# Shaping a nanobody interface against a Methylobacterium DUF1330 protein

The target is a DUF1330 domain-containing protein from an unclassified Methylobacterium, possibly one domain of it. The binder is a 113-residue nanobody, numbered sequentially rather than by an antibody scheme.

Target sequence: MSVYVLIDLDVHDPEVFAEYVAKVGPLIIQYGGKVVATDPEPELYEGDWAPSLVVVLEFETRAAVRAFYDAPEYQPIRAIRINSATSNGLIAVGR

Starting nanobody: QVQLQESGGGLVQAGGSLRLSCAASGNIDIIDAIGWYRQAPGKEREFVAAIIGDRFLLYADSVKGRFTISRDNAKNTVYLQMNSLKPEDTAVYYCASLWDGYWGQGTQVTVSS

In silico complex, binder last:
């Protein structure tokens, strides 16, 4: 069984966001995550949700997601994202 | 099972240009997100540029306006066009998958004054 982290982002400072991208990938791998989708042109199917970037991560468990999110080494990296993009994220249980 | 191979490095005078290539082989479905990094002697590796999909482009401040990243999906190759080169750009340049931990072996770029 897997869990998925669904993330949308509206990047408003691409230069700062580039630092986040450069640093976050290795840490996701270290904590057992996998990027299973990255879509810089998501298609709105219905509603009025229109983010500029959608990312989907896969982890084995919710505990693995929390270990990544709460990791001391992630906190400065997370700050870079927060300062450069507006994002929402949630965890969905996979089958 | 992905191999990334850089090419196009060399010696160039300040103000000149080079184009680096990052060719991917193997299970290439994971090359959607590719970045360029560089490492000068005695310094830590630093981010240069990335491309996600076809048009989501990211650049470090130090290269913005001078470097352009692009891709040719038919050739499974990502390019870094480096213009207005400065001696500070001297480094080994690496391409890497952003999310999957694959790295090329690097290509040397040397910019003389």
């Amino acid at each position: 069984m897997s869990v998925y982290v669904l993330i949308d982002l509206d990047v408003h400072d691409p230069e700062v966001f580039a630092e986040y991208v450069a640093k976050v990938g290795p840490l996701i791998i270290q904590y057992g995550g996998k990027v299973v989708a990255t879509d810089p042109e998501p298609e709105l199917y219905e509603g009025d949700w229109a983010p500029s970037l959608v990312v989907v991560l896969e982890f084995e468990t919710r505990a693995a997601v929390r270990a990544f999110y709460d990791a001391p080494e992630y906190q400065p990296i997370r700050a870079i994202r927060i300062n450069s993009a507006t994002s929402n994220g949630l965890i969905a249980v996979g089958r | 099972q992905v191999q990334l191979q850089e090419s196009g490095g060399g010696l160039v005078q300040a103000g000149g240009s080079l184009r680096l290539s990052c060719a991917a082989s193997g299970n290439i479905d994971i090359i959607d997100a590719i970045g360029w990094y560089r490492q000068a002697p005695g310094k830590e590796r630093e981010f240069v540029a990335a491309i996600i999909g076809d048009r989501f482009l990211l650049y470090a401040d130090s290269v913005k306006g001078r470097f352009t990243i692009s891709r040719d999906n038919a050739k499974n190759t990502v390019y870094l066009q480096m213009n207005s080169l400065k001696p500070e750009d001297t480094a080994v340049y690496y391409c890497a998958s952003l999310w999957d931990g694959y790295w090329g072996q690097g290509t040397q770029v040397t910019v003389s004054s």

The site spans a helical face of the target (Pro14 to Ile29), neighboring strand residues (Val11, Val35, Thr38, Leu53) and a loop carrying Pro40 and Glu41. Initially, the nanobody's CDR3 lies against target Val21 and Val35, while CDR2 covers target Pro40 and forms a salt bridge from Arg55 to target Glu41.

Every structure and every effect on binding described here comes from computation, not experiment. Each step modifies the baseline, the best design so far. Residues belong to the nanobody unless marked as the target's.

## Step 1: Gly53Asn and Leu98Tyr

With Gly53Asn in CDR2 and Leu98Tyr in CDR3, predicted binding is weaker. Gly53 had no steady contact, and Leu98 rested on target Val21. The variant cannot be placed confidently, so its contacts offer no explanation. The starting design remains the baseline.

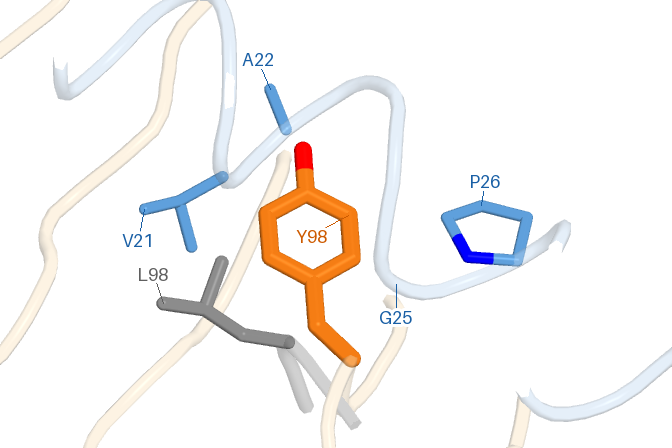
Leu98Tyr near target Val21 and Ala22, with the old side chain gray, the new one orange and target residues blue. Dashes in these pictures mark polar contacts in a single prediction; only those that persist from model to model count as bonds in the text.

## Step 2: Ala33Val and Phe56Met

Ala33Val in CDR1 and Phe56Met in CDR2 make the modelled interaction stronger. Val33 grazes target Val21 and Thr38, where alanine had no steady contact. Met56 keeps phenylalanine's contacts with target Pro40 and Leu53 but gives up target Val11 and Phe17. Trp99 gains a hydrogen bond to target Thr38. Flexible methionine may fit this nonpolar patch better than a rigid ring, though either substitution could be responsible. Both enter the baseline.

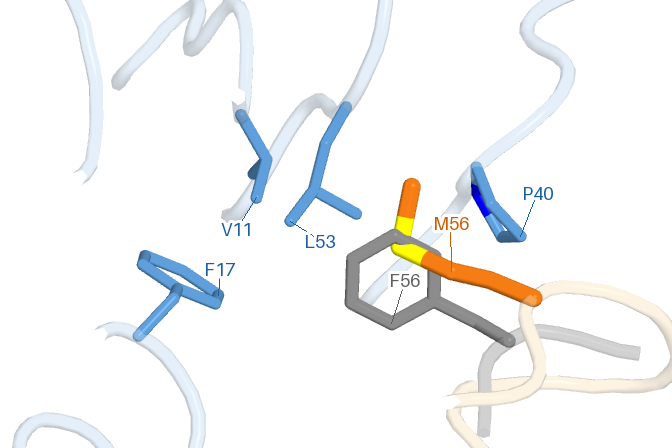
Phe56Met among target Val11, Phe17, Pro40 and Leu53.

## Step 3: Asp32Leu and Trp99Tyr

Predicted binding weakens with Asp32Leu in CDR1 and Trp99Tyr in CDR3. Both original residues hydrogen-bonded to target Thr38. Leu32 makes no steady contact, and Tyr99 loses its bond along with the packing against target Val24 and Val55. Leaving the threonine hydroxyl without these partners is a plausible cost. Neither substitution is kept.

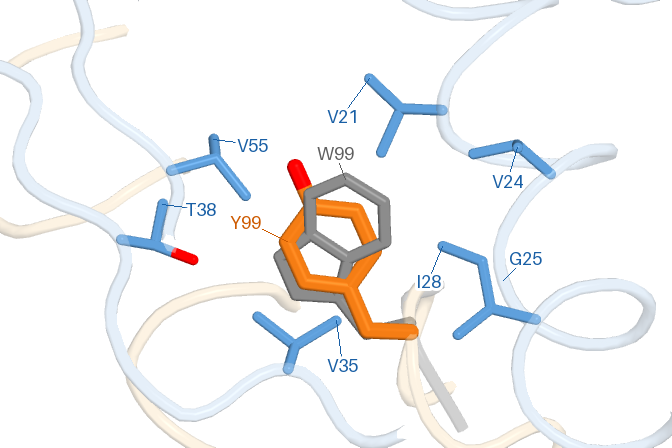
Trp99Tyr beside target Val21, Val24, Val35, Thr38 and Val55.

## Step 4: Ile30Asn and Leu98Met

The modelled interaction gets stronger with Ile30Asn in CDR1 and Leu98Met. Asn30 brushes target Val35, whereas isoleucine had no steady partner. Met98 stays on target Val21 and trades target Ala22 for Ala18. An unbranched chain may settle well over these small helical side chains, although the gain could come from either position. Both are carried forward, despite Asp32 losing its hydrogen bond.

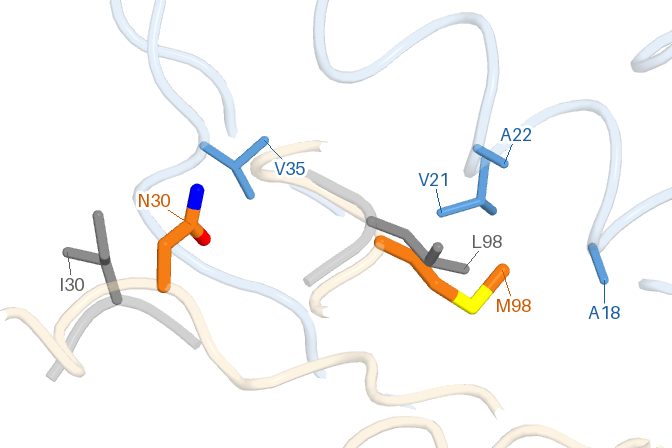
Leu98Met and Ile30Asn with target Ala18, Val21, Ala22 and Val35.

## Step 5: Leu58Phe and Met98Arg

Combining Leu58Phe in CDR2 with Met98Arg leaves predicted binding much weaker, with no reliable pose. Leu58 had touched target Pro14, and Met98 target Ala18 and Val21. Added bulk or a charge against this nonpolar surface could be to blame. The baseline stands.

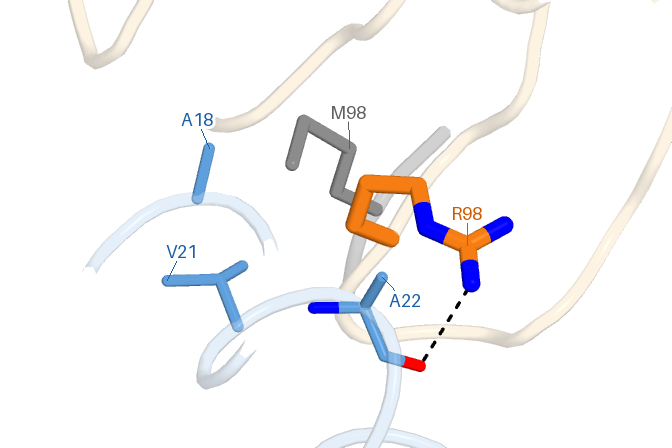
Met98Arg near target Ala18, Val21 and Ala22.

## Step 6: Asp32Arg and Trp99Phe

Asp32Arg with Trp99Phe sharply weakens the modelled interaction. Position 32 exchanges packing on target Thr38 for a hydrogen bond to the backbone of target Val36. Phe99 touches only target Gly25 and Val35 and cannot donate tryptophan's hydrogen bond. The new bond apparently fails to offset the losses, and the pair is dropped.

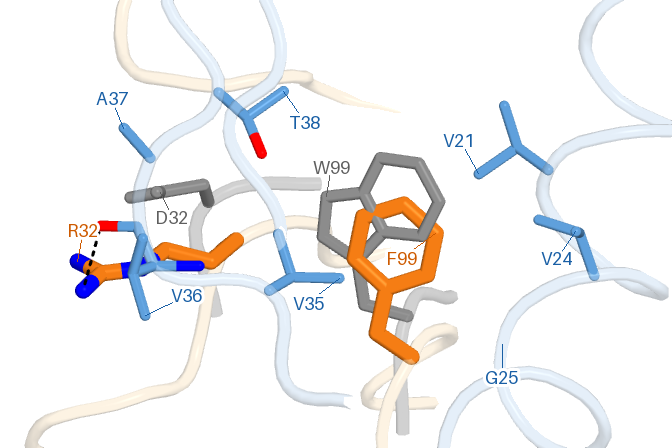
Trp99Phe and Asp32Arg with target Gly25, Val35, Val36 and Thr38.

## Step 7: Arg55Asp and Trp99Val

After Arg55Asp and Trp99Val, predicted binding is far weaker. The salt bridge disappears, and aspartate's negative charge probably suits the neighborhood of target Glu41 poorly. The pose shifts, leaving Val99 on target Ala22 alone and pulling Ile52 off target Pro40 and Leu53. The baseline is unchanged.

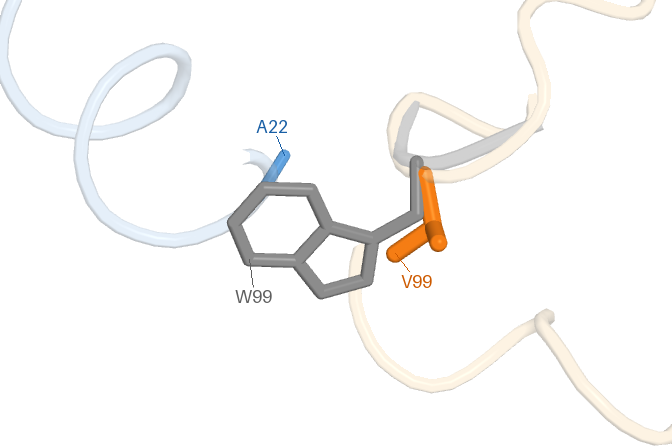
Trp99Val near target Ala22, with the old binder laid onto the new pose.

## Step 8: Asn30Ser, Met56Leu and Met98Leu

The modelled interaction is weaker with Asn30Ser, Met56Leu and Met98Leu. Each position sheds a target contact: Ser30 loses Val35, Leu56 loses Leu53, and Leu98 loses Ala18. Leucine is hydrophobic too, but its branched shape may lack methionine's reach. None is retained.

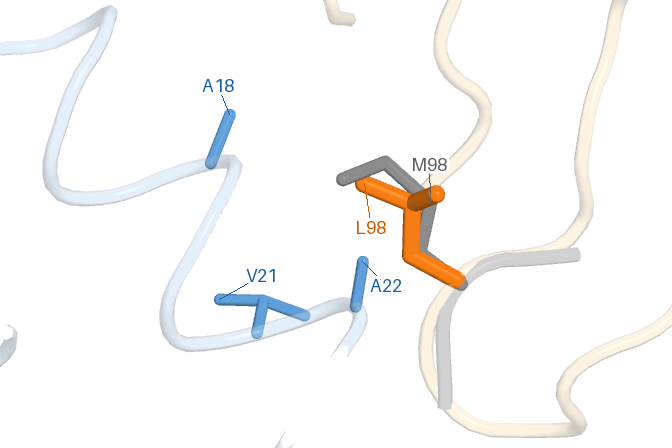
Met98Leu against target Ala18, Val21 and Ala22.

## Step 9: Arg55Gln and Met56Phe

Arg55Gln and Met56Phe together give weaker predicted binding. Neutral glutamine only skims target Glu41, with no salt bridge. Phe56 keeps target Pro40 and reaches target Val11, but leaves target Leu53. The lost charge pair is a likely contributor, and the baseline stays.

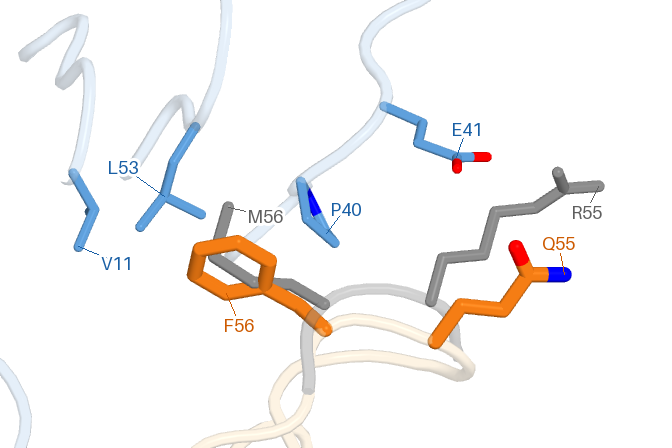
Met56Phe and Arg55Gln with target Val11, Pro40, Glu41 and Leu53.

## Step 10: Gly53Arg, Leu57Pro and Trp99Leu

With Gly53Arg, Leu57Pro and Trp99Leu, the modelled interaction gets much stronger. Where glycine merely grazed target Pro40, Arg53 packs against it and hydrogen-bonds to the backbone of target Thr38. Position 57 has no steady contact before or after, though proline might stiffen CDR2. Leu99 retains only target Val35 from tryptophan's broad footprint.

Meanwhile, Asp32 regains its bond to target Thr38, Val33 settles on target Val21, and Arg55 adds packing on target Pro40. Closer contact through CDR1 and CDR2 may outweigh what CDR3 gives up. All three substitutions join the baseline.

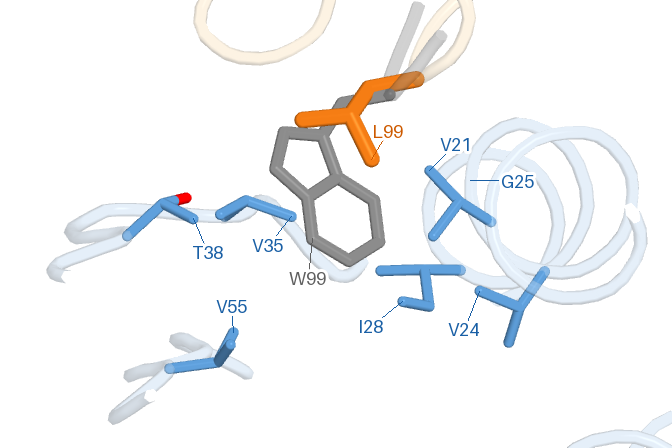
Trp99Leu beside target Val21, Val24, Val35, Thr38 and Val55.

## Step 11: Asn30Arg, Val33Phe and Gly101Lys

Predicted binding falls steeply with Asn30Arg, Val33Phe and Gly101Lys. Arg30 loses light contacts with target Ile29 and Val35. Phe33 adds target Thr38, and Lys101 in CDR3 presses on target Pro26, which glycine only brushed. However, Met56 leaves target Leu53 and Met98 leaves target Ala22, suggesting that the extra bulk disturbs neighboring packing. The set is discarded.

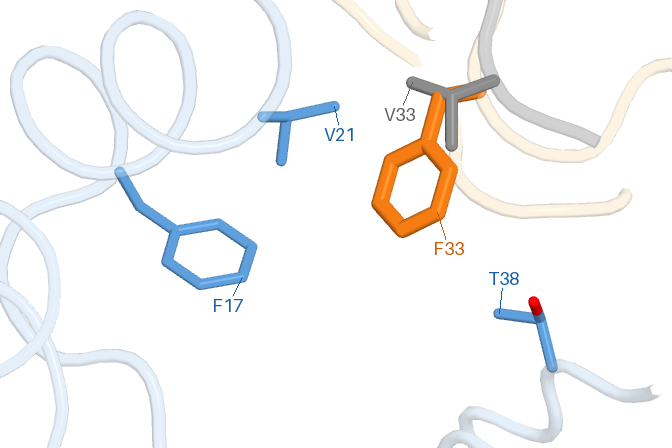
Val33Phe among target Phe17, Val21 and Thr38.

## Step 12: Asn30Tyr, Asp32Leu and Arg55Tyr

Asn30Tyr, Asp32Leu and Arg55Tyr yield a far weaker modelled interaction. Tyr30 has no steady contact. Leu32 lies against target Val35 and Thr38 without a hydrogen bond, and Tyr55 against target Pro40 and Glu41 without a salt bridge. Packing seems a poor replacement for these polar links, and the baseline holds.

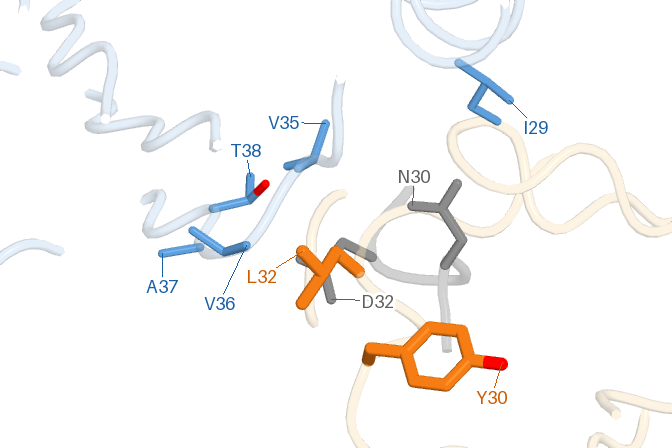
Asp32Leu and Asn30Tyr with target Ile29, Val35 and Thr38.

## Step 13: Asn30Tyr and Leu99His

Pairing Asn30Tyr with Leu99His greatly weakens predicted binding. Tyr30 again loses asparagine's contacts. His99 still touches target Val35, but its polar ring may suit that surface less well. Asp32 switches its bond to the backbone of target Thr38, Val33 leaves target Val21, and Tyr37 gains a bond to the backbone of target Ala22. Neither substitution is adopted.

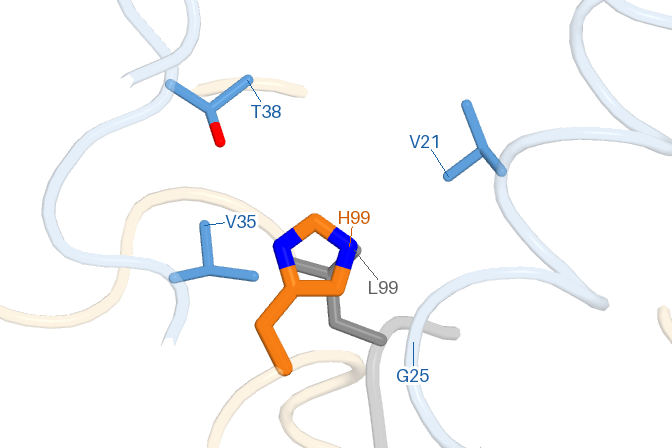
Leu99His near target Val21, Gly25, Val35 and Thr38.

## Step 14: Val33Asn and Ile52Phe

The modelled interaction becomes much weaker with Val33Asn and Ile52Phe, and the pose is uncertain. Val33 had covered target Val21, while Ile52 in CDR2 lay against target Thr38, Pro40 and Leu53. Polarity at the first position or crowding at the second could explain the result. The baseline is retained.

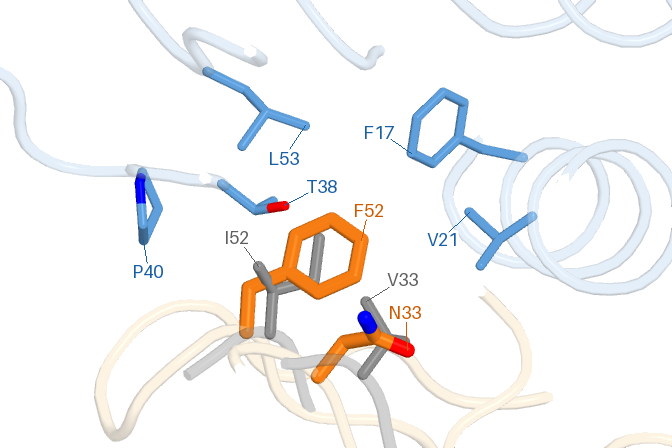
Ile52Phe and Val33Asn with target Val21, Thr38, Pro40 and Leu53.

## Step 15: Ile28Thr, Arg53Gly and Leu99Trp

Under Ile28Thr, Arg53Gly and Leu99Trp, predicted binding is weaker. Position 28 in CDR1 makes no steady contact either way. Trp99 recovers its broad packing and its bond to target Thr38, but Gly53 loses both of arginine's contacts. Since Pro57 remains, proline alone probably does not explain step 10; Arg53, Leu99 or both appear to matter. The baseline stays.

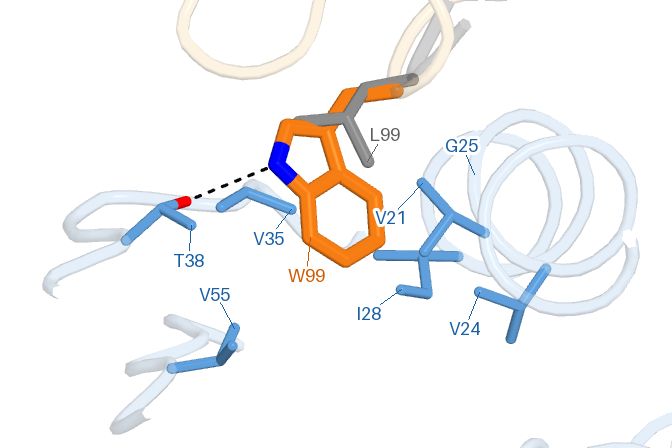
Leu99Trp beside target Val21, Val24, Val35, Thr38 and Val55.

## Step 16: Asn30Gly and Met56Leu

Asn30Gly and Met56Leu weaken the modelled interaction substantially. Gly30 loses the light contacts with target Ile29 and Val35. Met56 had spanned target Val11, Pro40 and Leu53, whereas leucine reaches only the proline. This echoes step 8, although both steps also remove Asn30. Neither change is kept.

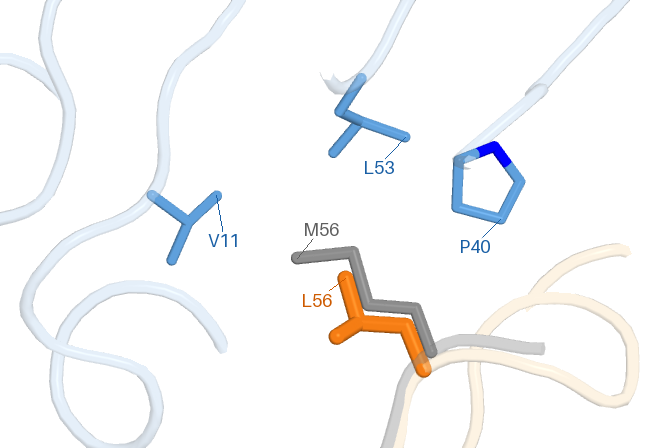
Met56Leu against target Val11, Pro40 and Leu53.

## Step 17: Leu58Phe and Leu99Asp

Predicted binding is far weaker with Leu58Phe and Leu99Asp, and no trustworthy pose emerges. Leu58 had packed against target Pro14 and Ala18, and Leu99 against target Val35. As in step 5, a ring at 58 accompanies a charge facing nonpolar surface, so the two possible causes remain entangled. The baseline is unchanged.

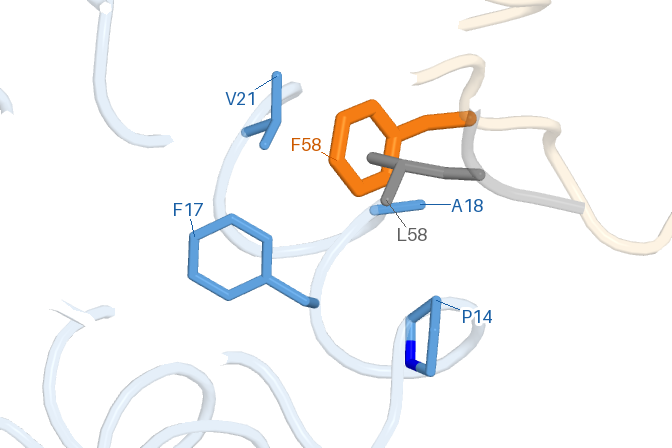
Leu58Phe near target Pro14, Phe17, Ala18 and Val21.

## The resulting design

The best design comes from step 10 and carries Ile30Asn, Ala33Val, Gly53Arg, Phe56Met, Leu57Pro, Leu98Met and Trp99Leu. Its predicted binding is much stronger than the starting nanobody's, and its interface is modelled with confidence.

Final nanobody: QVQLQESGGGLVQAGGSLRLSCAASGNIDNIDVIGWYRQAPGKEREFVAAIIRDRMPLYADSVKGRFTISRDNAKNTVYLQMNSLKPEDTAVYYCASMLDGYWGQGTQVTVSS

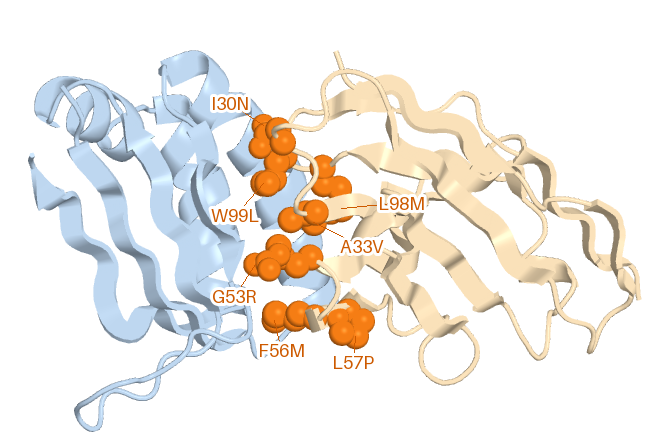
The final complex, with the target pale blue, the nanobody pale orange and side chains that differ from the start as orange spheres.

## What this target asks of a binder

The predictions favor moderately sized nonpolar side chains over the target's hydrophobic surface. Val33, Leu58 and Met98 cover the helical face, helped by framework Phe47. Ile52 and Met56 share target Pro40 and Leu53, and Leu99 meets target Val35.

They also favor specific polar links: Asp32 to target Thr38, Arg53 to that residue's backbone, and positively charged Arg55 to target Glu41. Asn30 outperforms its alternatives, though its light contacts hardly explain why.

The models discourage aromatic rings at 33, 52 and 58, leucine at 56, charges at 98 or 99, and loss of the salt bridge. Because substitutions always come in groups, these preferences are inferences from combinations. Across them, well-fitted packing and paired polar groups appear to count for more than side-chain size.